The starting design is an antibody Fv that sits against a largely helical surface of a putative transcriptional regulator from Cyanophyceae, possibly a single domain of that protein.

Target: MANELGISRYHFCRLFQKSMGISPYQYLIKCRIERAKELLLQPHTSIADVALKVGFSNQSHFSKYFKRVVGMTPKEFSS

Starting design: VH: QVQLQQSGADLVRPGASVKLSCTASGFTFNDDEIHWVKQRPEQGLEWIGRIDPEDGDTKYAPKFQDKATLTADTSSNTAYLQLSSLTSEDTAVYYCGRIGFRDSWGQGTTLTVSS VL: DIVMTQSQKLMSTSVGDRVSITCKASQIVFDNVAWYQQKPGQSPKPLIYLASRRFTGVPDRFTGSGSGTDFTLTINNVQSDDLADYFCLQTGVDPLTFGAGTKLELK

Backbone model:
């Protein structure tokens, strides 16, 4: 659905949050990680810049949550 | 060589508790979360929970919240699954493993709960 | 909890065939899906992670596809060694949940 309407994965994720009954904070973290996946596949991206763009205050926390959700570090994912 | 060596088969009585072990070698124990999975023929694979050996942080599936306790001993590179108040429903094979890019599984421990 | 549904419990096939095993998530899990192979008496063996990425050592006749809620493991040119149970797993939302499995057997 999201791809058919031209809506980004992150934007769709936030719209979907409204219909779910889970913690807003936990769901937001998952949405940020999905956005990060998209950004990490673009050329000329740094992990630090992606962390900031998706709303993490530091790269260390970003990398920990990314690995937990995705199963690999941001560096491993973008390689 | 990455290995997760699990404790041997165990036969226990209803109402007892058991502690299953999972000893890691060939990777840095503190780097990856250890997951535990229950397998029964008719129920399939069920995720019990995970533990981060670095700080002991745990997450449990709601079904196992009052049944299972996960611990880790970084000095022995060993993760533990403790199951309490055993019933016949706890008869299963239990796996420990890493999930994700570095996926690896132990050989499984068969637990039989019988009168 | 996210339910992962494998609608086919048993699939009969022949060596050389193409087989597609499906898995449907009850909620969007993006590409956070893995596929496992399990033979009797053995622990699960990883095949695919992130919906389409093969683990090292997995033959390229195994391919994963899909995103969102609908996922497929395709086995091209089925070999006798491929006869096993196949499970999907979603890893995006706690608790992690497995599909019930699809058994692949020879006709």
């Amino acid at each position: 659905m999201a791809n058919e309407l031209g809506i980004s994965r992150y934007h769709f994720c936030r719209l979907f949050q409204k219909s779910m009954g889970i913690s807003p904070y936990q769901y937001l973290i998952k949405c940020r990680i999905e956005r990060a996946k998209e950004l990490l596949l673009q050329p000329h991206t740094s992990i630090a810049d992606v962390a900031l763009k998706v709303g993490f205050s530091n790269q260390s926390h970003f990398s920990k949550y990314f690995k937990r959700v995705v199963g690999m570090t941001p560096k491993e994912f973008s390689s | 060589q990455v290995q997760l060596q699990q404790s041997g088969a165990d036969l226990v009585r209803p109402g007892a508790s058991v502690k299953l072990s999972c000893t890691a070698s060939g990777f840095t124990f503190n780097d990856d979360e250890i997951h535990w999975v229950k397998q029964r023929p008719e129920q399939g694979l069920e995720w019990i929970g995970r533990i981060d050996p670095e700080d002991g942080d745990t997450k449990y599936a709601p079904k196992f919240q009052d049944k299972a306790t996960l611990t880790a001993d970084t000095s022995s590179n060993t993760a533990y699954l403790q199951l309490s108040s055993l019933t016949s429903e706890d008869t299963a094979v239990y796996y420990c493993g890493r999930i994700g890019f570095r996926d690896s599984w132990g050989q499984g421990t068969t637990l039989t709960v019988s009168s | 909890d996210i339910v992962m549904t494998q609608s086919q419990k048993l699939m009969s096939t022949s060596v050389g065939d193409r087989v597609s095993i499906t898995c449907k998530a009850s909620q969007i899990v993006f590409d956070n899906v893995a596929w496992y192979q399990q033979k009797p008496g053995q622990s699960p063996k990883p095949l695919i992670y992130l919906a389409s990425r093969r683990f090292t050592g997995v033959p390229d006749r195994f391919t994963g596809s899909g995103s969102g809620t609908d996922f497929t493991l395709t086995i091209n040119n089925v070999q006798s060694d491929d006869l096993a149970d196949y499970f999907c797993l979603q890893t995006g939302v706690d608790p992690l949940t497995f599909g019930a499995g699809t058994k692949l057997e020879l006709k």

Residues are numbered sequentially along each chain, without an antibody numbering scheme. Every structure and every effect on binding here is computed, not measured.

Acidic heavy-chain residues face the target's Lys64, Lys67 and Arg68, while CDR-H3 lies along its Gly71, Met72 and Glu76. The light-chain loops cover target Lys30, Glu34 and Lys37 and the hydrophobic Val70 and Phe77. Each step modifies the best design so far, called the parent sequence.

The first step is light-chain D31W. Asp31 forms a salt bridge with target Lys37, close to the like charge of target Glu34. The variant should bind less tightly than the parent sequence. It cannot be placed reliably on the target, perhaps because a bulky, neutral indole cannot replace the charge pair.

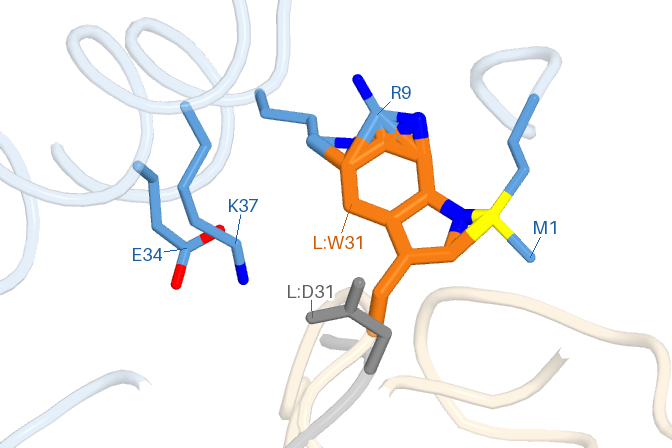
Light-chain D31W, with the old side chain gray, the new one orange, and target Met1, Arg9, Glu34 and Lys37 blue. Here and below, any dashes link polar atoms that lie close in one sampled model; the text counts only contacts that most of the models share.

The next step pairs heavy-chain R102N with light-chain L50Y. Arg102 forms a salt bridge with target Glu76 near target Lys67, and Leu50 rests against target Val70 and Phe77. Predicted affinity turns out lower. No dependable bound arrangement emerges, and either the lost charge or the added bulk could be responsible.

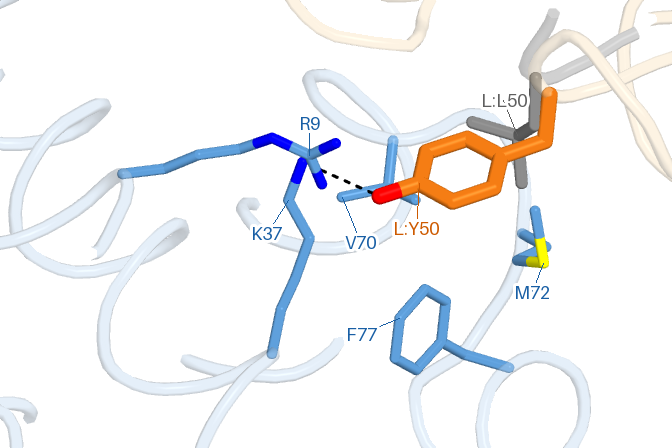
Light-chain L50Y beside target Lys37, Val70, Met72 and Phe77.

Heavy-chain G100Q comes with light-chain F30I. Gly100 grazes target Gly71, while Phe30 lies across target Arg9, Cys13 and Glu34. The computational call is that binding is down. The variant's position is uncertain, so contacts cannot explain why, though glutamine may crowd the loop and isoleucine offers less surface than a ring.

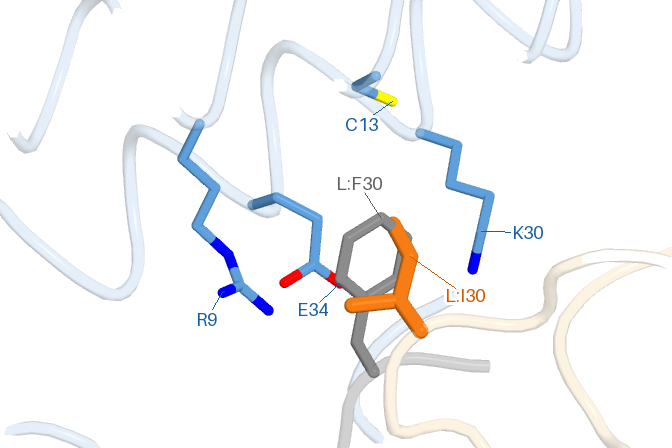
Light-chain F30I among target Arg9, Cys13, Lys30 and Glu34.

Light-chain D31I and D94Y replace the partner of target Lys37 and an aspartate that brushes target Lys30. If both were made, binding would probably be compromised, according to the model. Again there is no trustworthy placement. Both losing variants at position 31 remove its carboxylate, suggesting that it matters, although D94Y may contribute here.

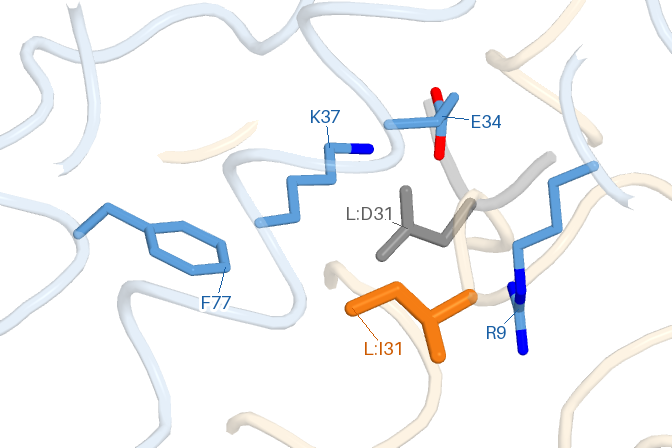
Light-chain D31I near target Arg9, Glu34, Lys37 and Phe77.

Heavy-chain D57T is combined with light-chain V93F. Asp57 only skims target Arg68, and Val93 leans on target Lys30. Introducing the pair leaves predicted affinity about unchanged, and the parent sequence is kept. Thr57 makes no lasting contact, while Phe93 meets target Tyr27 as well as Lys30. That gain may be offset elsewhere, as light-chain Ile28 leaves target Phe12 and light-chain Asn32 loses its hydrogen bond to target Glu34.

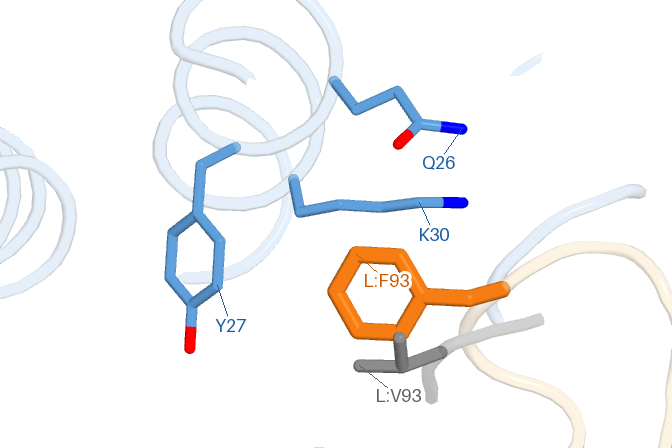
Light-chain V93F beside target Gln26, Tyr27 and Lys30.

Heavy-chain F101Y and R102H alter neighbors in CDR-H3. Phe101 makes a backbone hydrogen bond with target Gly71 and covers target Met72 and Glu76, while Arg102 pairs with that glutamate. The substitutions render the binder stickier in the model, and both enter the parent sequence. Tyr101 preserves the phenylalanine's contacts. His102 hydrogen-bonds to target Glu76 without holding a full positive charge near target Lys67. Relief of repulsion is plausible but cannot be the whole explanation, since R102N also removed the charge in a losing pair. Neither substitution can be credited alone.

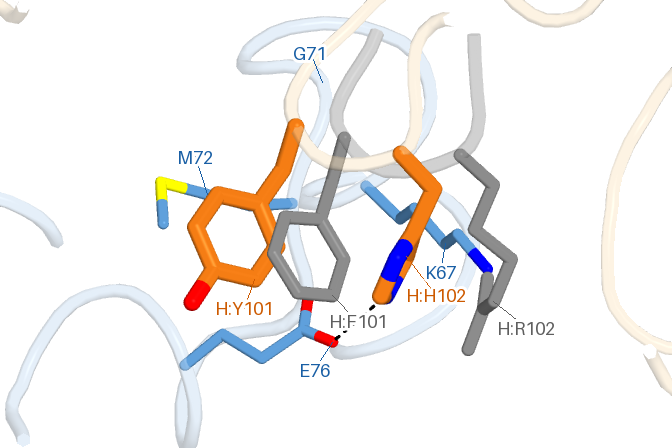
Heavy-chain F101Y and R102H with target Lys67, Gly71, Met72 and Glu76.

Next come heavy-chain E33D and light-chain G92D. Glu33 forms a salt bridge with target Arg68, and the Gly92 backbone hydrogen-bonds to target Lys30. This variant should bind more tightly, and it becomes the parent sequence. The shorter Asp33 keeps its bridge, and Asp92 adds one to target Lys30 despite lying near target Glu34. Light-chain Ile28 and Phe30 also engage that lysine, and light-chain Asn32 reaches target Val69. Better charge matching probably helps, though the two contributions are not separated.

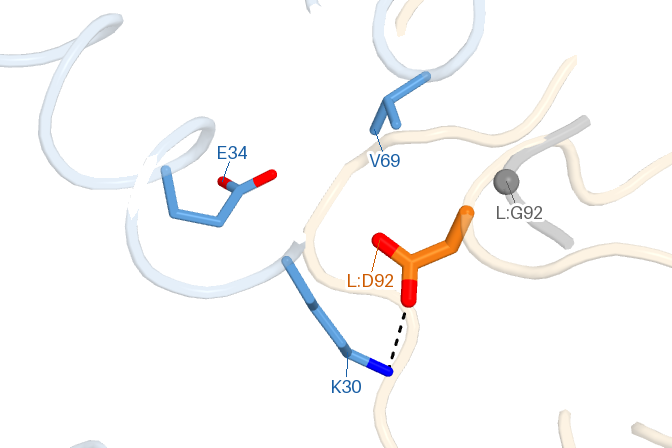
Light-chain G92D with target Lys30, Glu34 and Val69.

Light-chain L50Y now appears alone, replacing the leucine against target Val70 and Phe77. Computed affinity turns out lower. Tyr50 keeps those contacts and adds target Lys37 and Met72, but light-chain Asp31 loses its bridge to target Lys37, and light-chain Asn32 its hydrogen bond to target Glu34. The larger ring seems to gain surface at the expense of the neighboring polar network.

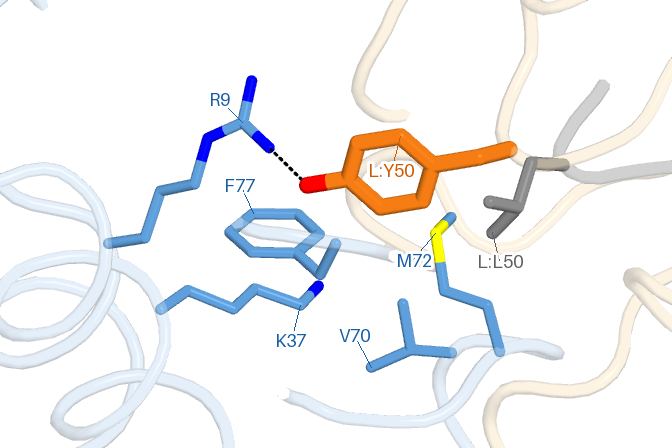
Light-chain L50Y with target Arg9, Lys37, Val70, Met72 and Phe77.

Light-chain R53E reverses the charge of a residue lying against target Phe77. The prediction is that binding is sharply down. Glu53 has no stable contact with the target. Arginine's long chain and flat guanidinium group can lie well against an aromatic ring, which a shorter, acidic side chain probably cannot.

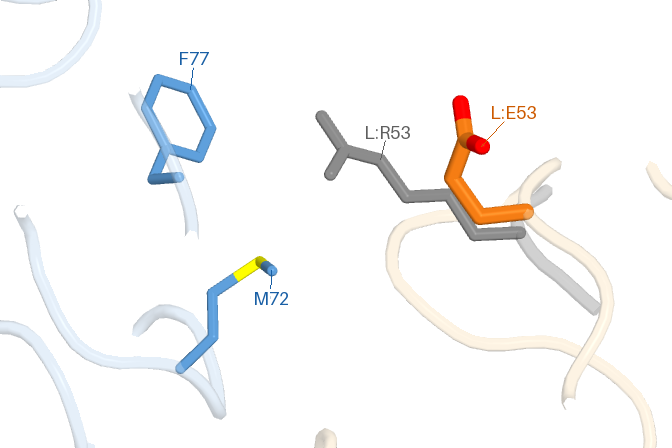
Light-chain R53E near target Met72 and Phe77.

Heavy-chain D57A and G100A follow. In the current parent sequence, Asp57 forms salt bridges with target Lys64 and Arg68, and Gly100 just reaches target Gly71. With both substitutions, modelled binding would be severely compromised. Ala57 loses the bridges, although heavy-chain Asp52 picks up target Arg68, and Ala100 presses against target Gly71. Since position 57 gave up its charge in an earlier, neutral pair, whereas both variants lacking Gly100 lose, crowding at the glycine is a reasonable but unproven suspect.

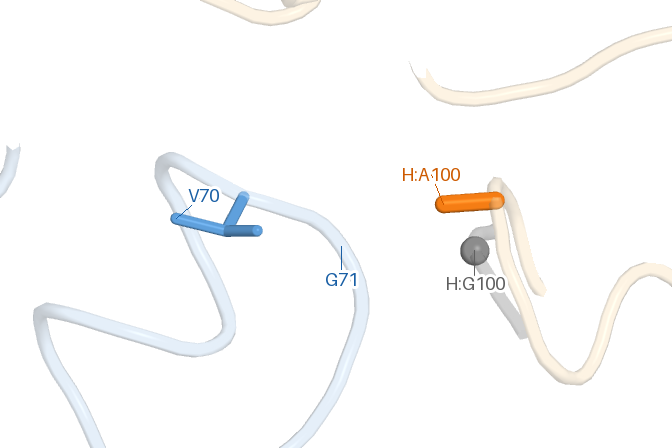
Heavy-chain G100A beside target Val70 and Gly71.

Heavy-chain Y101T accompanies light-chain N32Y. Tyr101 covers target Met72 and Glu76, while Asn32 hydrogen-bonds to target Glu34 and Lys37 and touches target Val69. Introducing them decreases predicted affinity. Thr101 adds a side-chain hydrogen bond to the backbone of target Gly71 but no longer covers target Glu76. Tyr32 keeps its hydrogen bonds, yet light-chain Ile28 and Phe30 slip off target Lys30. Either lost aromatic surface or a displaced CDR-L1 could be the cause.

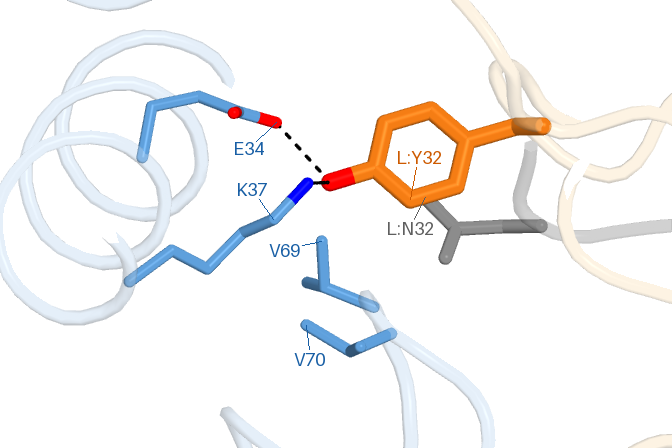
Light-chain N32Y among target Glu34, Lys37, Val69 and Val70.

Light-chain Y49F and T91V each remove a hydroxyl. Framework Tyr49 rests on target Met72, and Thr91 hydrogen-bonds to the backbone of target Val69. The pair makes the binder less sticky in the model. Phe49 retains its contact, but Val91 only grazes target Arg68 and Val69, and light-chain Asn32 loses touch with that valine. The missing hydrogen bond is the likelier cause, though it is not isolated.

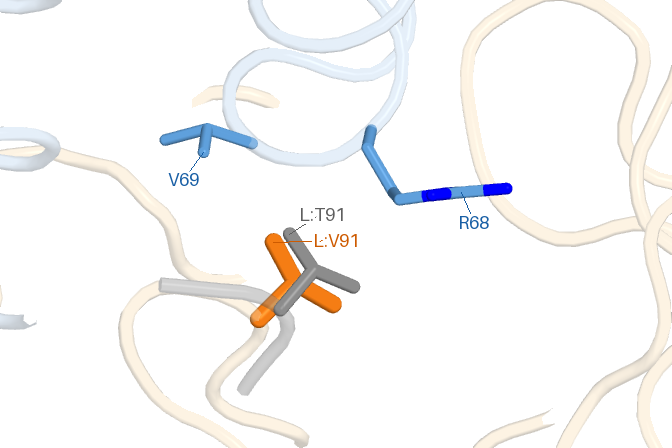
Light-chain T91V near target Arg68 and Val69.

Light-chain P95S changes a CDR-L3 proline with no consistent target contact. The variant should bind more tightly, and it becomes the parent sequence. Ser95 also stays clear of the target, so the effect appears indirect. Heavy-chain Asp52 gains a bridge to target Arg68, light-chain Val93 reaches target Ile29, and light-chain Asp92 is no longer close to target Glu34. Removing proline's constraint may let the loop settle more favorably.

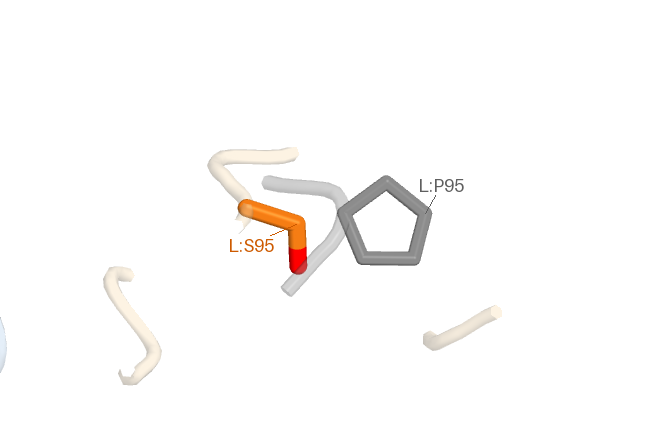
Light-chain P95S, with no target residue near enough to be drawn.

Light-chain R53W is paired with light-chain D92Q. Arg53 now only brushes target Met72 and Phe77, and Asp92 bridges to target Lys30. Predicted affinity turns out much lower. Trp53 settles on target Met72, but neutral Gln92 makes only glancing contacts, and light-chain Val93 leaves target Ile29. The lost salt bridge is a natural explanation, although replacing Arg53 alone was also costly.

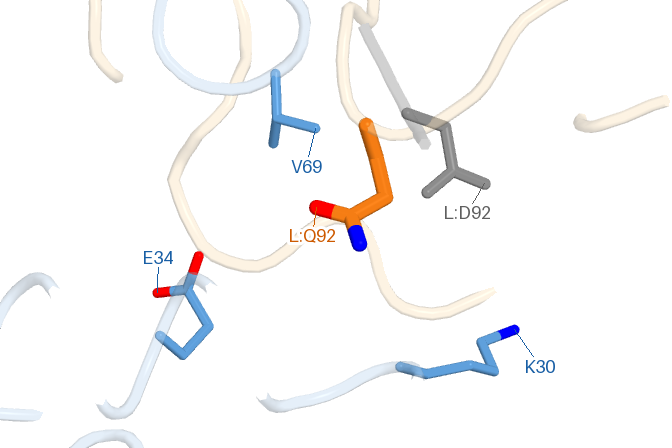
Light-chain D92Q with target Lys30, Glu34 and Val69.

Light-chain N32Y is then made alone, at the asparagine that links target Glu34, Lys37 and Val69. The computed call is that binding is down by a wide margin. Tyr32 maintains those contacts, but light-chain Phe30 loses target Glu34 and light-chain Leu50 loses target Phe77. As in the earlier pair, the ring appears to dislodge its neighbors.

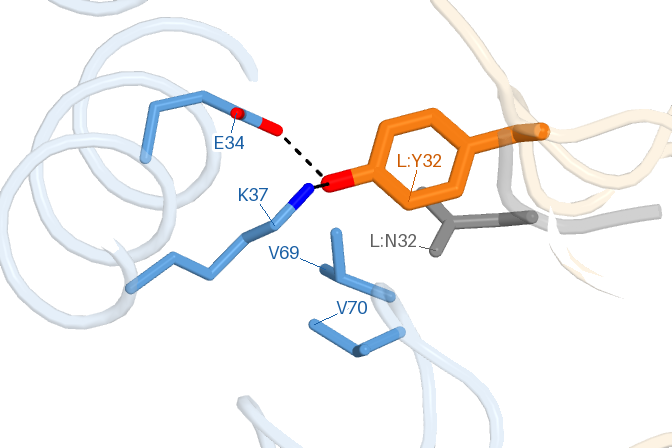
Light-chain N32Y beside target Glu34, Lys37, Val69 and Val70.

The best design carries heavy-chain E33D, F101Y and R102H with light-chain G92D and P95S. It is predicted to bind far better than the starting design, with moderate confidence in the modelled interface.

Final design: VH: QVQLQQSGADLVRPGASVKLSCTASGFTFNDDDIHWVKQRPEQGLEWIGRIDPEDGDTKYAPKFQDKATLTADTSSNTAYLQLSSLTSEDTAVYYCGRIGYHDSWGQGTTLTVSS VL: DIVMTQSQKLMSTSVGDRVSITCKASQIVFDNVAWYQQKPGQSPKPLIYLASRRFTGVPDRFTGSGSGTDFTLTINNVQSDDLADYFCLQTDVDSLTFGAGTKLELK

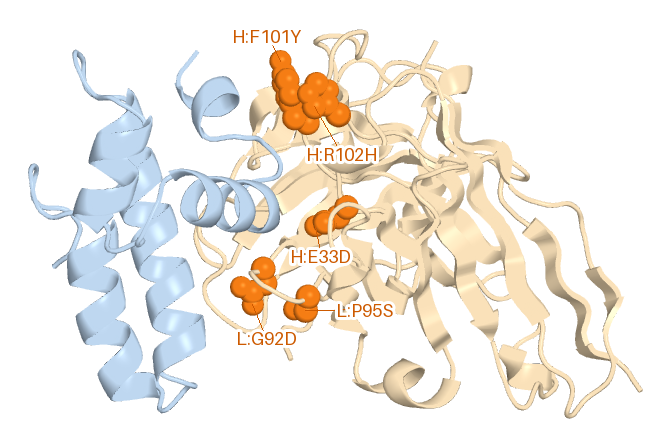
The final complex, with the target pale blue, the binder pale orange, and side chains that differ from the start as orange spheres.

The predictions favor carboxylates facing this target's basic residues: heavy-chain Asp32, Asp33, Asp52 and Asp55 at target Lys64, Lys67 and Arg68, and light-chain Asp31 and Asp92 at target Lys37 and Lys30. In CDR-H3, they favor glycine at 100, an aromatic ring at 101 over target Met72, and histidine at 102 beside target Glu76, although these were tested only in pairs. The preferred light-chain arrangement has a compact polar residue at 32, leucine at 50, arginine at 53, a hydroxyl at 91 and serine at 95. The changes to avoid are tyrosine at light-chain 32 or 50, an acid at light-chain 53, and hydrophobic residues in place of light-chain Asp31. On this surface, added contact area is not predicted to help when it disturbs the interactions around it.